Designing a minibinder against phosphocarrier protein HPr

This site on phosphocarrier protein HPr sets greasy methionine and leucine side chains beside positively charged lysine and arginine. A binder has to cover the nonpolar surface while leaving nearby charges and backbone groups either in water or with a suitable partner.

The target sequence is: MITGKRLKYKIKKERAQKRRVTIMKKFNYVITDEVGIHARPASLLVKEVKKYASKVTIEANGKSADASKLMAVMSLGVKNGAEVTVSVEGEDEETACAEIEEFFKANL

The starting design, a helical minibinder of 94 residues, is: DEELARAFRDLFREIGSIEEIFEIYLDMLIELHESKKSGKLTPMFERIYNAMQNVLIEMYGKEMIDRFKEYMKEALPGGPSEEEKKELVEEFLN

The two are predicted to dock like this:
């Protein structure tokens, strides 16, 4: 009897956590780096993103890239003045989103 | 592509750590493997890969780069963890 109620509570808790994980954090950013997202800032960005468990996606120029993948990020062709949308989804999405936004401000 | 090569040359000169440079190259090799496997390899991916590889050949010689690629060949599938990549690069360089 008690075991059945514990299982239902566990399933409900897991569903709530799952829904929280699927709620992403986003920010927009206008690139100020004179060359855009070139080899150096792209490499640093990938390194920063890899610190977090969240999935980070950059959208620009009608394309999207996993921000943990150097070739994908560089292939976006993001230049000075372009606006990018960064989406962060995962357990640590609030912290990751804030730190990655600060990365963009400091490096891009 | 001369612009891409210049960018990688400048990046690797600034990094200065051969371990970190080869970790970046290993990441590139893994990404290339995945792109080929998924059928998503693009001309832009190839341009970036070729530029980085050519700079590394310039810096360390073709023989070393060919040996690195062969050494890492079995590690590309499944994608090693960040810790495993560091270990693999350290083993190769020693």
């Amino acid at each position: 009897m008690i075991t059945g109620k514990r299982l239902k509570y566990k399933i409900k808790k897991e569903r709530a956590q799952k829904r929280r994980v699927t709620i992403m954090k986003k920010f927009n950013y206008v690139i100020t780096d004179e060359v855009g997202i070139h080899a150096r800032p792209a490499s640093l960005l990938v390194k920063e993103v890899k610190k977090y468990a969240s999935k980070v996606t950059i959208e620009a120029n009608g394309k999207s890239a996993d921000a943990s993948k150097l070739m994908a990020v560089m292939s976006l062709g993001v230049k000075n003045g372009a606006e990018v949308t960064v989406s962060v989804e995962g357990e640590d999405e609030e912290t990751a989103c804030a730190e990655i936004e600060e990365f963009f401000k400091a490096n891009l | 592509d001369e612009e891409l090569a210049r960018a990688f040359r400048d990046l690797f000169r600034e990094i200065g750590s051969i371990e970190e440079i080869f970790e970046i190259y290993l990441d590139m090799l893994i990404e290339l493997h995945e792109s080929k496997k998924s059928g998503k390899l693009t001309p832009m991916f190839e341009r970036i890969y070729n530029a980085m590889q050519n700079v590394l050949i310039e810096m360390y010689g073709k023989e070393m780069i060919d040996r690195f690629k062969e050494y890492m060949k079995e590690a590309l599938p499944g994608g090693p963890s960040e810790e495993e990549k560091k270990e693999l690069v350290e083993e190769f360089l020693n």

All structures and changes in binding described here are computed from predicted interfaces, not measured.

At the start, the binder's first helix lays Phe8 against target Ala39 and Met74, and Leu11 against target Arg40 and Ser43. Its second and third helices gather around target Met71, while binder Glu20, Asp27 and Glu82 pair with target lysines. Each step edits the reference, meaning the best design so far, and is compared with it.

Step 1 makes the edit E14S, and the design ranks better. In the binder's first helix, Glu14 lies against target Arg40 and forms a salt bridge with it, whereas Ser14 makes a hydrogen bond to the same arginine. An exposed salt bridge competes with water and restrains a long, flexible side chain, so serine may offer a polar contact at lower cost. E14S is carried forward.

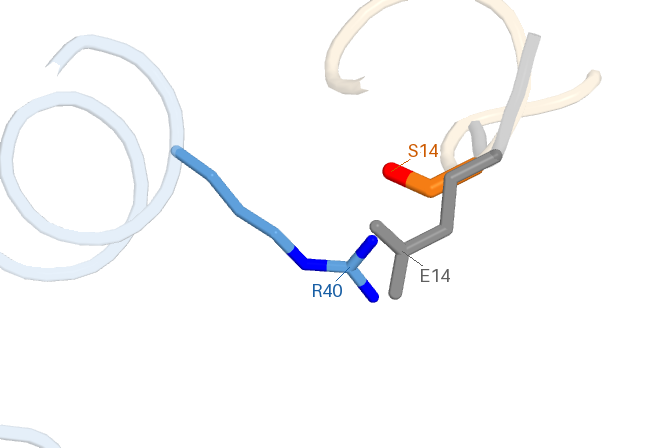
E14S beside target Arg40, with the old side chain in gray, the new one in orange and the target in blue. Only one of the repeated predictions is pictured each time, with dashes for its possible hydrogen bonds; the text counts only contacts that most of the models share.

Step 2 combines D10Y with S35L and is predicted to boost binding. Binder Asp10, in the first helix, only grazes target Arg40, but Tyr10 rests against both His38 and Arg40, whose flat groups are good partners for an aromatic ring. In the second helix, Ser35 has no lasting target contact, and Leu35 just reaches target Met71. The tyrosine makes the more visible change, though the two contributions cannot be separated here. Both edits join the reference.

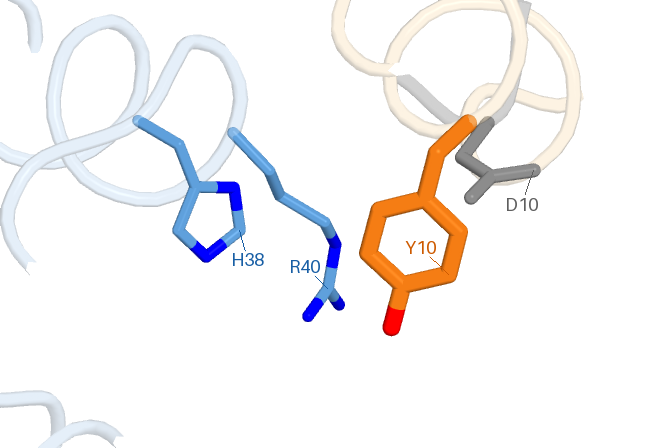
D10Y with target His38 and Arg40.

Step 3 tries A7S with I48L, and the pair ranks worse. In the first helix, Ser7 turns the faint contact of Ala7 with target Ala39 into a hydrogen bond to that residue's backbone. In the third helix, Leu48 meets target Met71, Met74 and Ser75, just as Ile48 does. These contacts do not explain the decline, and neither edit is kept.

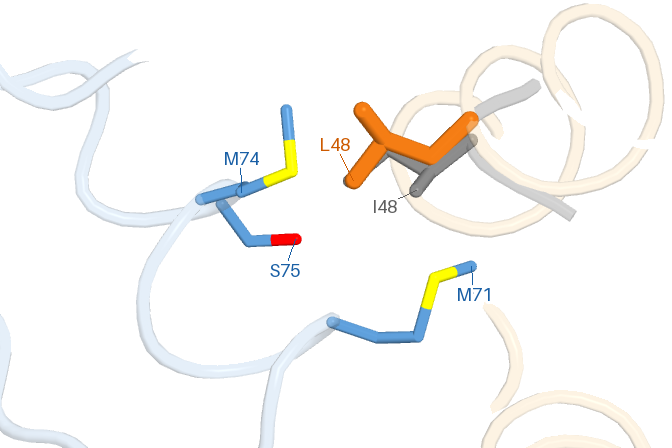
I48L with target Met71, Met74 and Ser75.

In step 4, I48A ranks far worse. Binder Ile48 sits against target Met71, Met74 and Ser75, and with alanine in its place the binder cannot be reliably positioned on the target. There are therefore no new contacts to read. A likely explanation is that a lone methyl group leaves too much space unfilled against the methionines. The reference keeps Ile48.

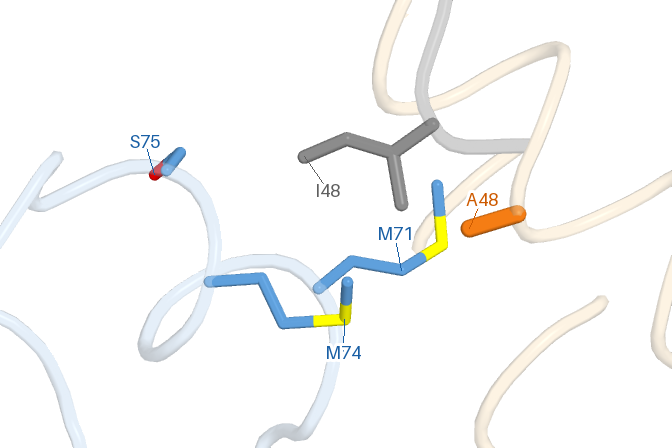
I48A with target Met71, Met74 and Ser75.

Step 5 pairs L35A with E74D and is predicted to diminish binding. Binder Ala35 gives up the leucine's light touch on target Met71, while binder position 74, in the fourth helix, has no stable target contact with either acid. Farther away, binder Ser14 loses its hydrogen bond to Arg40, and binder Phe45 comes off target Ala72 and Ser75. This suggests a small shift in how the binder sits, which either edit could cause. Both are dropped.

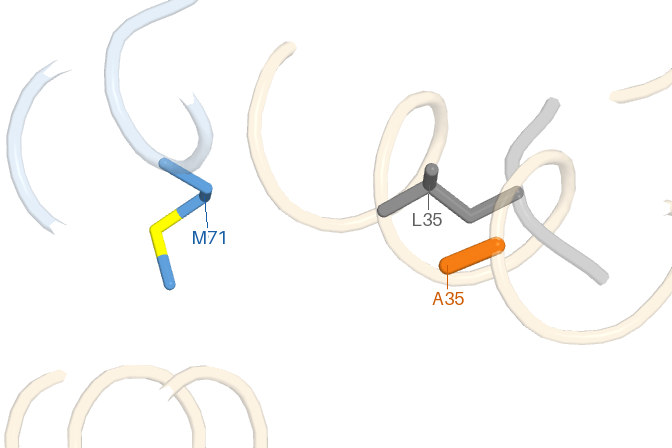
L35A beside target Met71.

Step 6 makes I48L alone, which ranks far worse. Binder Leu48 still meets target Met71 and Met74 but loses Ser75. Binder Glu31 also loses its hydrogen bond to the backbone of target Leu70, and binder Phase45 parts from Ala72 and Ser75. Leucine matches isoleucine in size but branches farther from the backbone, and in this reference that shape seems to unsettle its neighbors. The milder decline in step 3 hints that Ser7 offsets some of the cost. The reference stands.

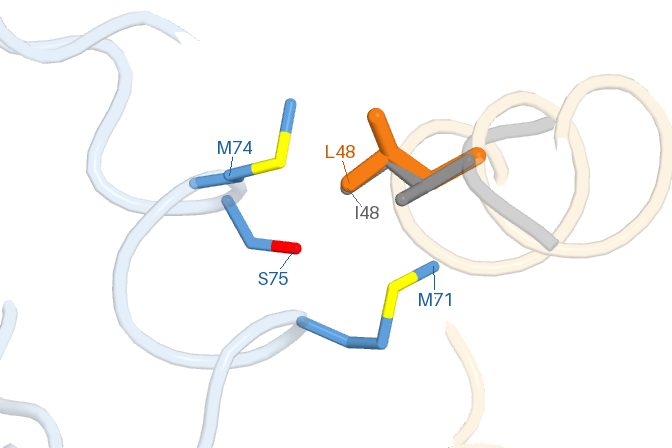
I48L against target Met71, Met74 and Ser75.

With F8L and I48L together in step 7, the design ranks far worse. In the reference, binder Phe8 and Ile48 both press on target Met74 from different helices, and Phe8 also covers target Ala39. The variant yields no trustworthy bound arrangement. Losing the ring may loosen this packing further, but I48L is already very costly here, so the share of F8L is unknown. Neither is retained.

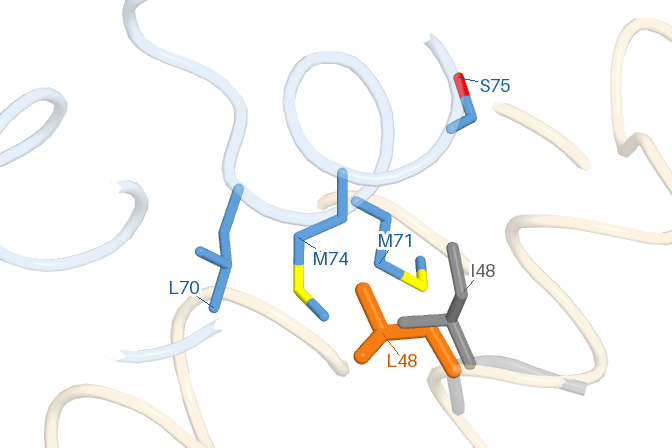
I48L, with the variant overlaid on the earlier design's pose, near target Leu70, Met71, Met74 and Ser75.

Step 8 introduces Y10Q and I24P, which are predicted to diminish binding greatly. Binder Gln10 keeps none of the tyrosine's contact with target His38 and Arg40. In the second helix, Ile24 brushes target Ser43 and Leu70, and Pro24 brushes only Leu70. Proline lacks the backbone hydrogen that a helix uses for its internal bonds, so a distorted helix may add to the loss of the ring. The variant is set aside.

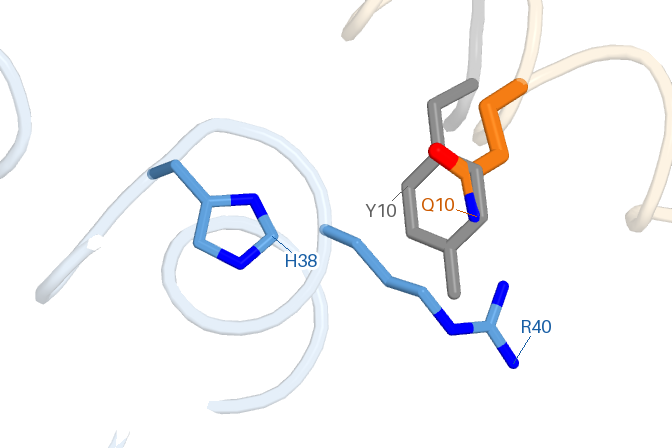
Y10Q with target His38 and Arg40.

Step 9 brings together A7S and Y49F, and the result ranks better. Where binder Ala7 hardly reaches target Ala39, Ser7 again bonds to its backbone. In the third helix, Phe49 settles against target Met71, which Tyr49 only skims, and binder Met28 gains contact with target Leu70. Removing the tyrosine hydroxyl plausibly lets the ring sit more comfortably on nonpolar surface, although the gain belongs to the pair. Both edits are carried forward.

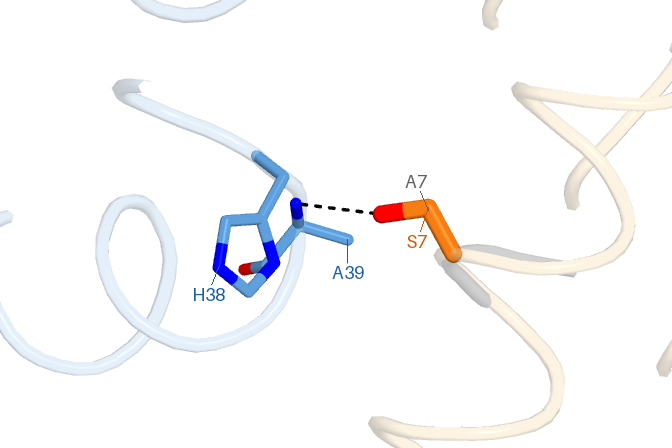
A7S with target His38 and Ala39.

Step 10, E3D with F45L, ranks about the same as the new reference. Shortening Glu3 in the binder's first helix removes a marginal contact with target Lys79. In the third helix, Leu45 keeps the phenylalanine's contacts with target Met71 and Ser75 but loses Ala72. Neither lost contact appears to matter much, and the reference is unchanged.

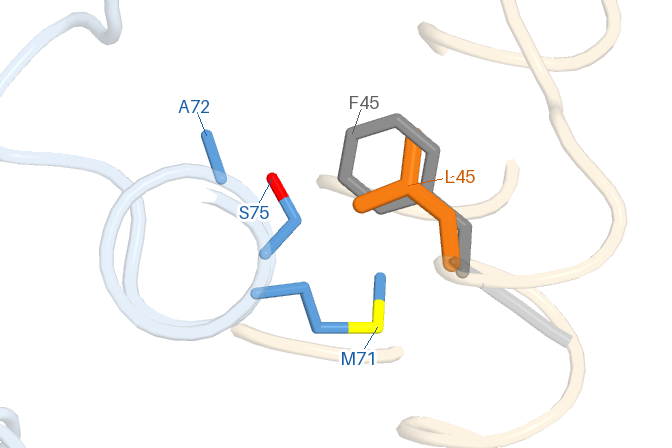
F45L with target Met71, Ala72 and Ser75.

Step 11 applies I48L to the current reference, and predicted binding hardly moves. Binder Leu48 holds the isoleucine's contacts with target Met71, Met74 and Ser75. The same edit ranks far worse in step 6, and the backgrounds differ only by A7S and Y49F, so those edits may steady the interface enough to accept another shape. An edit's effect depends on the sequence around it. With nothing gained, Ile48 stays.

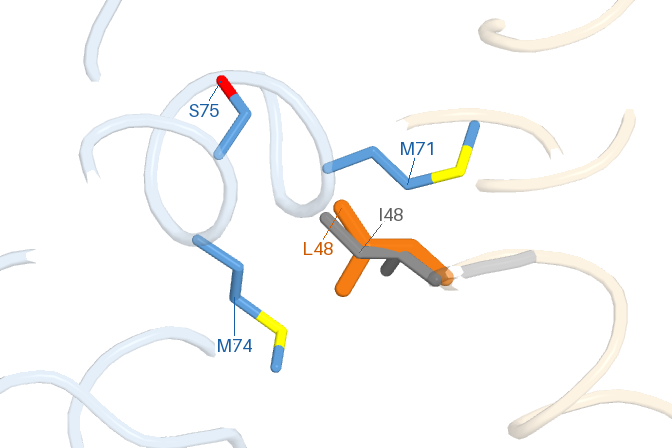
I48L beside target Met71, Met74 and Ser75.

In step 12, E31I is predicted to diminish binding sharply. Glu31, in the binder's second helix, lies against target Lys69 and Met71 and hydrogen bonds to the backbone of Leu70, Met71 and Ala72. These last residues begin a target helix, where free backbone NH groups suit a carboxylate. Isoleucine cannot accept such bonds, which probably explains why no dependable complex is predicted. Glu31 remains.

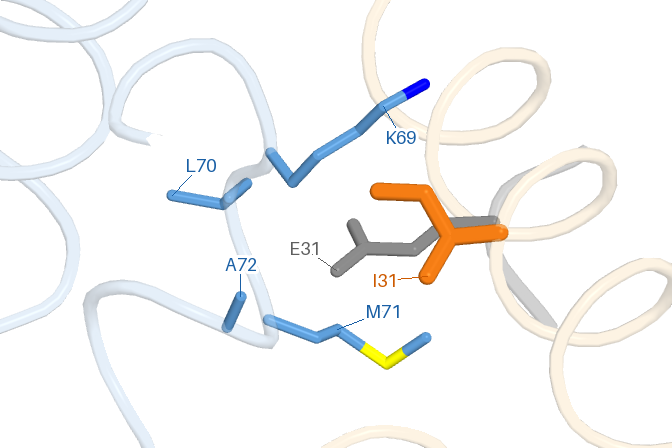
E31I, with the variant overlaid on the earlier design's pose, near target Lys69, Leu70, Met71 and Ala72.

Step 13 makes Y10E and S17N, and the variant ranks roughly level with the reference. Binder Tyr10, which by now rests only on target Arg40, gives way to a glutamate that just grazes His38, and binder Ser14 loses its bond to Arg40. Position 17, in a binder loop, makes no lasting target contact before or after. The contacts do not explain why these losses cost so little. Neither edit is adopted.

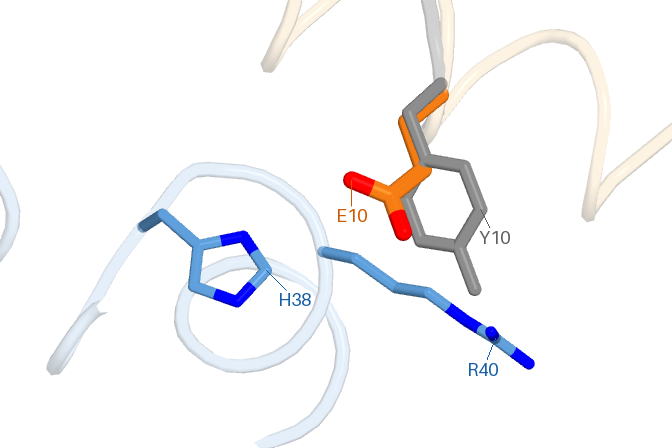
Y10E with target His38 and Arg40.

Step 14 joins S14V to F49L, and the design ranks worse. Binder Val14 leans on target Arg40 but has no hydroxyl for the serine's hydrogen bond. Binder Leu49 scarcely reaches target Met71, which Phe49 covers well. Either the lost polar bond or the thinner packing could account for the decline, and both edits are discarded.

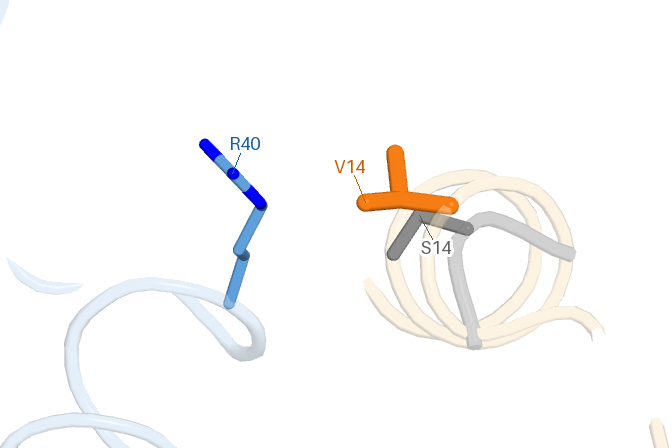
S14V beside target Arg40.

Step 15 makes F45L by itself and leaves the ranking essentially unchanged. As in step 10, binder Leu45 stays on target Met71 and Ser75 and lets go of Ala72. A medium-sized nonpolar side chain thus seems sufficient here, and comparing the two steps suggests that E3D has little effect. The reference keeps Phe45.

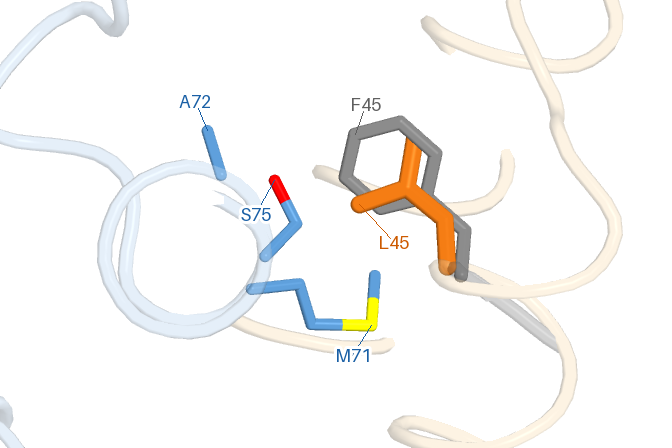
F45L against target Met71, Ala72 and Ser75.

In step 16, S7Y and I24N together rank worse. Binder Tyr7 trades the serine's bond to the backbone of target Ala39 for contact with Val35 and His38. Binder Asn24 hydrogen bonds to target Ser43, replacing the isoleucine's faint contacts with Ser43 and Leu70, and binder Glu82 no longer lies against target Lys50. The new contacts apparently do not repay the losses, perhaps partly because asparagine favors helices less. Neither edit is kept.

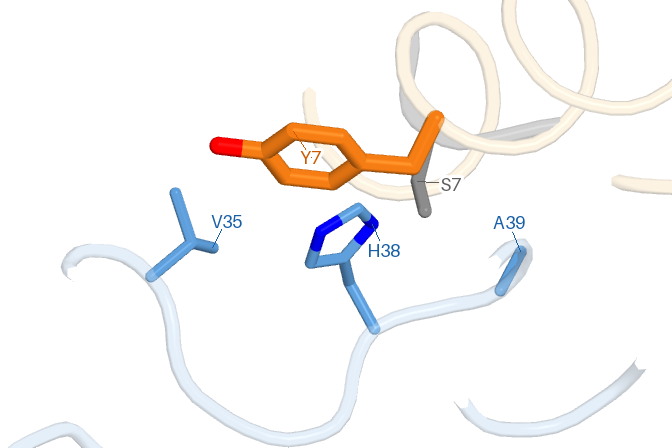
S7Y with target Val35, His38 and Ala39.

The best design overall is the reference from step 9, which carries A7S, D10Y, E14S, S35L and Y49F. It ranks far better than the start, and its interface is predicted with confidence.

Its sequence is: DEELARSFRYLFRSIGSIEEIFEIYLDMLIELHELKKSGKLTPMFERIFNAMQNVLIEMYGKEMIDRFKEYMKEALPGGPSEEEKKELVEEFLN

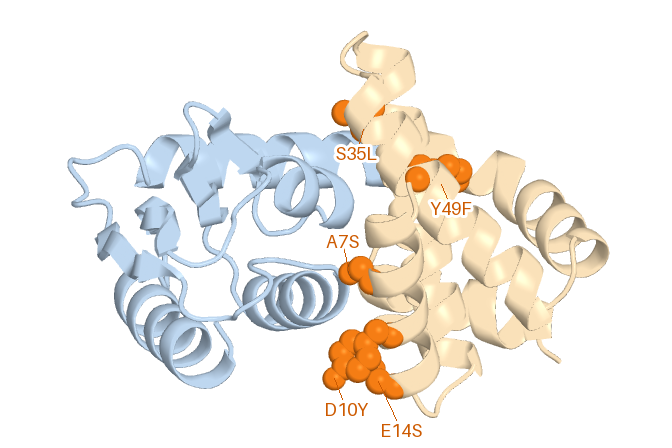
The whole final complex, with the target in pale blue, the binder in pale orange and side chains that differ from the start as orange spheres.

The predictions favor a binder that surrounds target Met71 and Met74 with nonpolar side chains, here Phe8, Met28, Phe45, Ile48 and Phe49, and caps the start of that target helix with Glu31. Isoleucine is the safest residue tried at binder position 48, since leucine is tolerated only in the background with Ser7 and Phe49. Position 45 accepts phenylalanine or leucine.

Around target Ala39 and Arg40, the favored binder has small hydrogen-bonding serines at positions 7 and 14, with Leu11 packed between them. Tyr10 and Leu35 help as a pair, though the ring at position 10 appears replaceable. At the rim, binder Glu20 pairs with target Lys47, Asp27 and Glu82 with Lys50, and Glu34 with Lys69, but no step edits these acids.

The clearest things to avoid, by these predictions, are shrinking binder position 48 to alanine and replacing the carboxylate at position 31 with a nonpolar group. Proline within the second helix and smaller side chains at positions 8, 35 and 49 are also suspect, though each is seen only alongside another edit.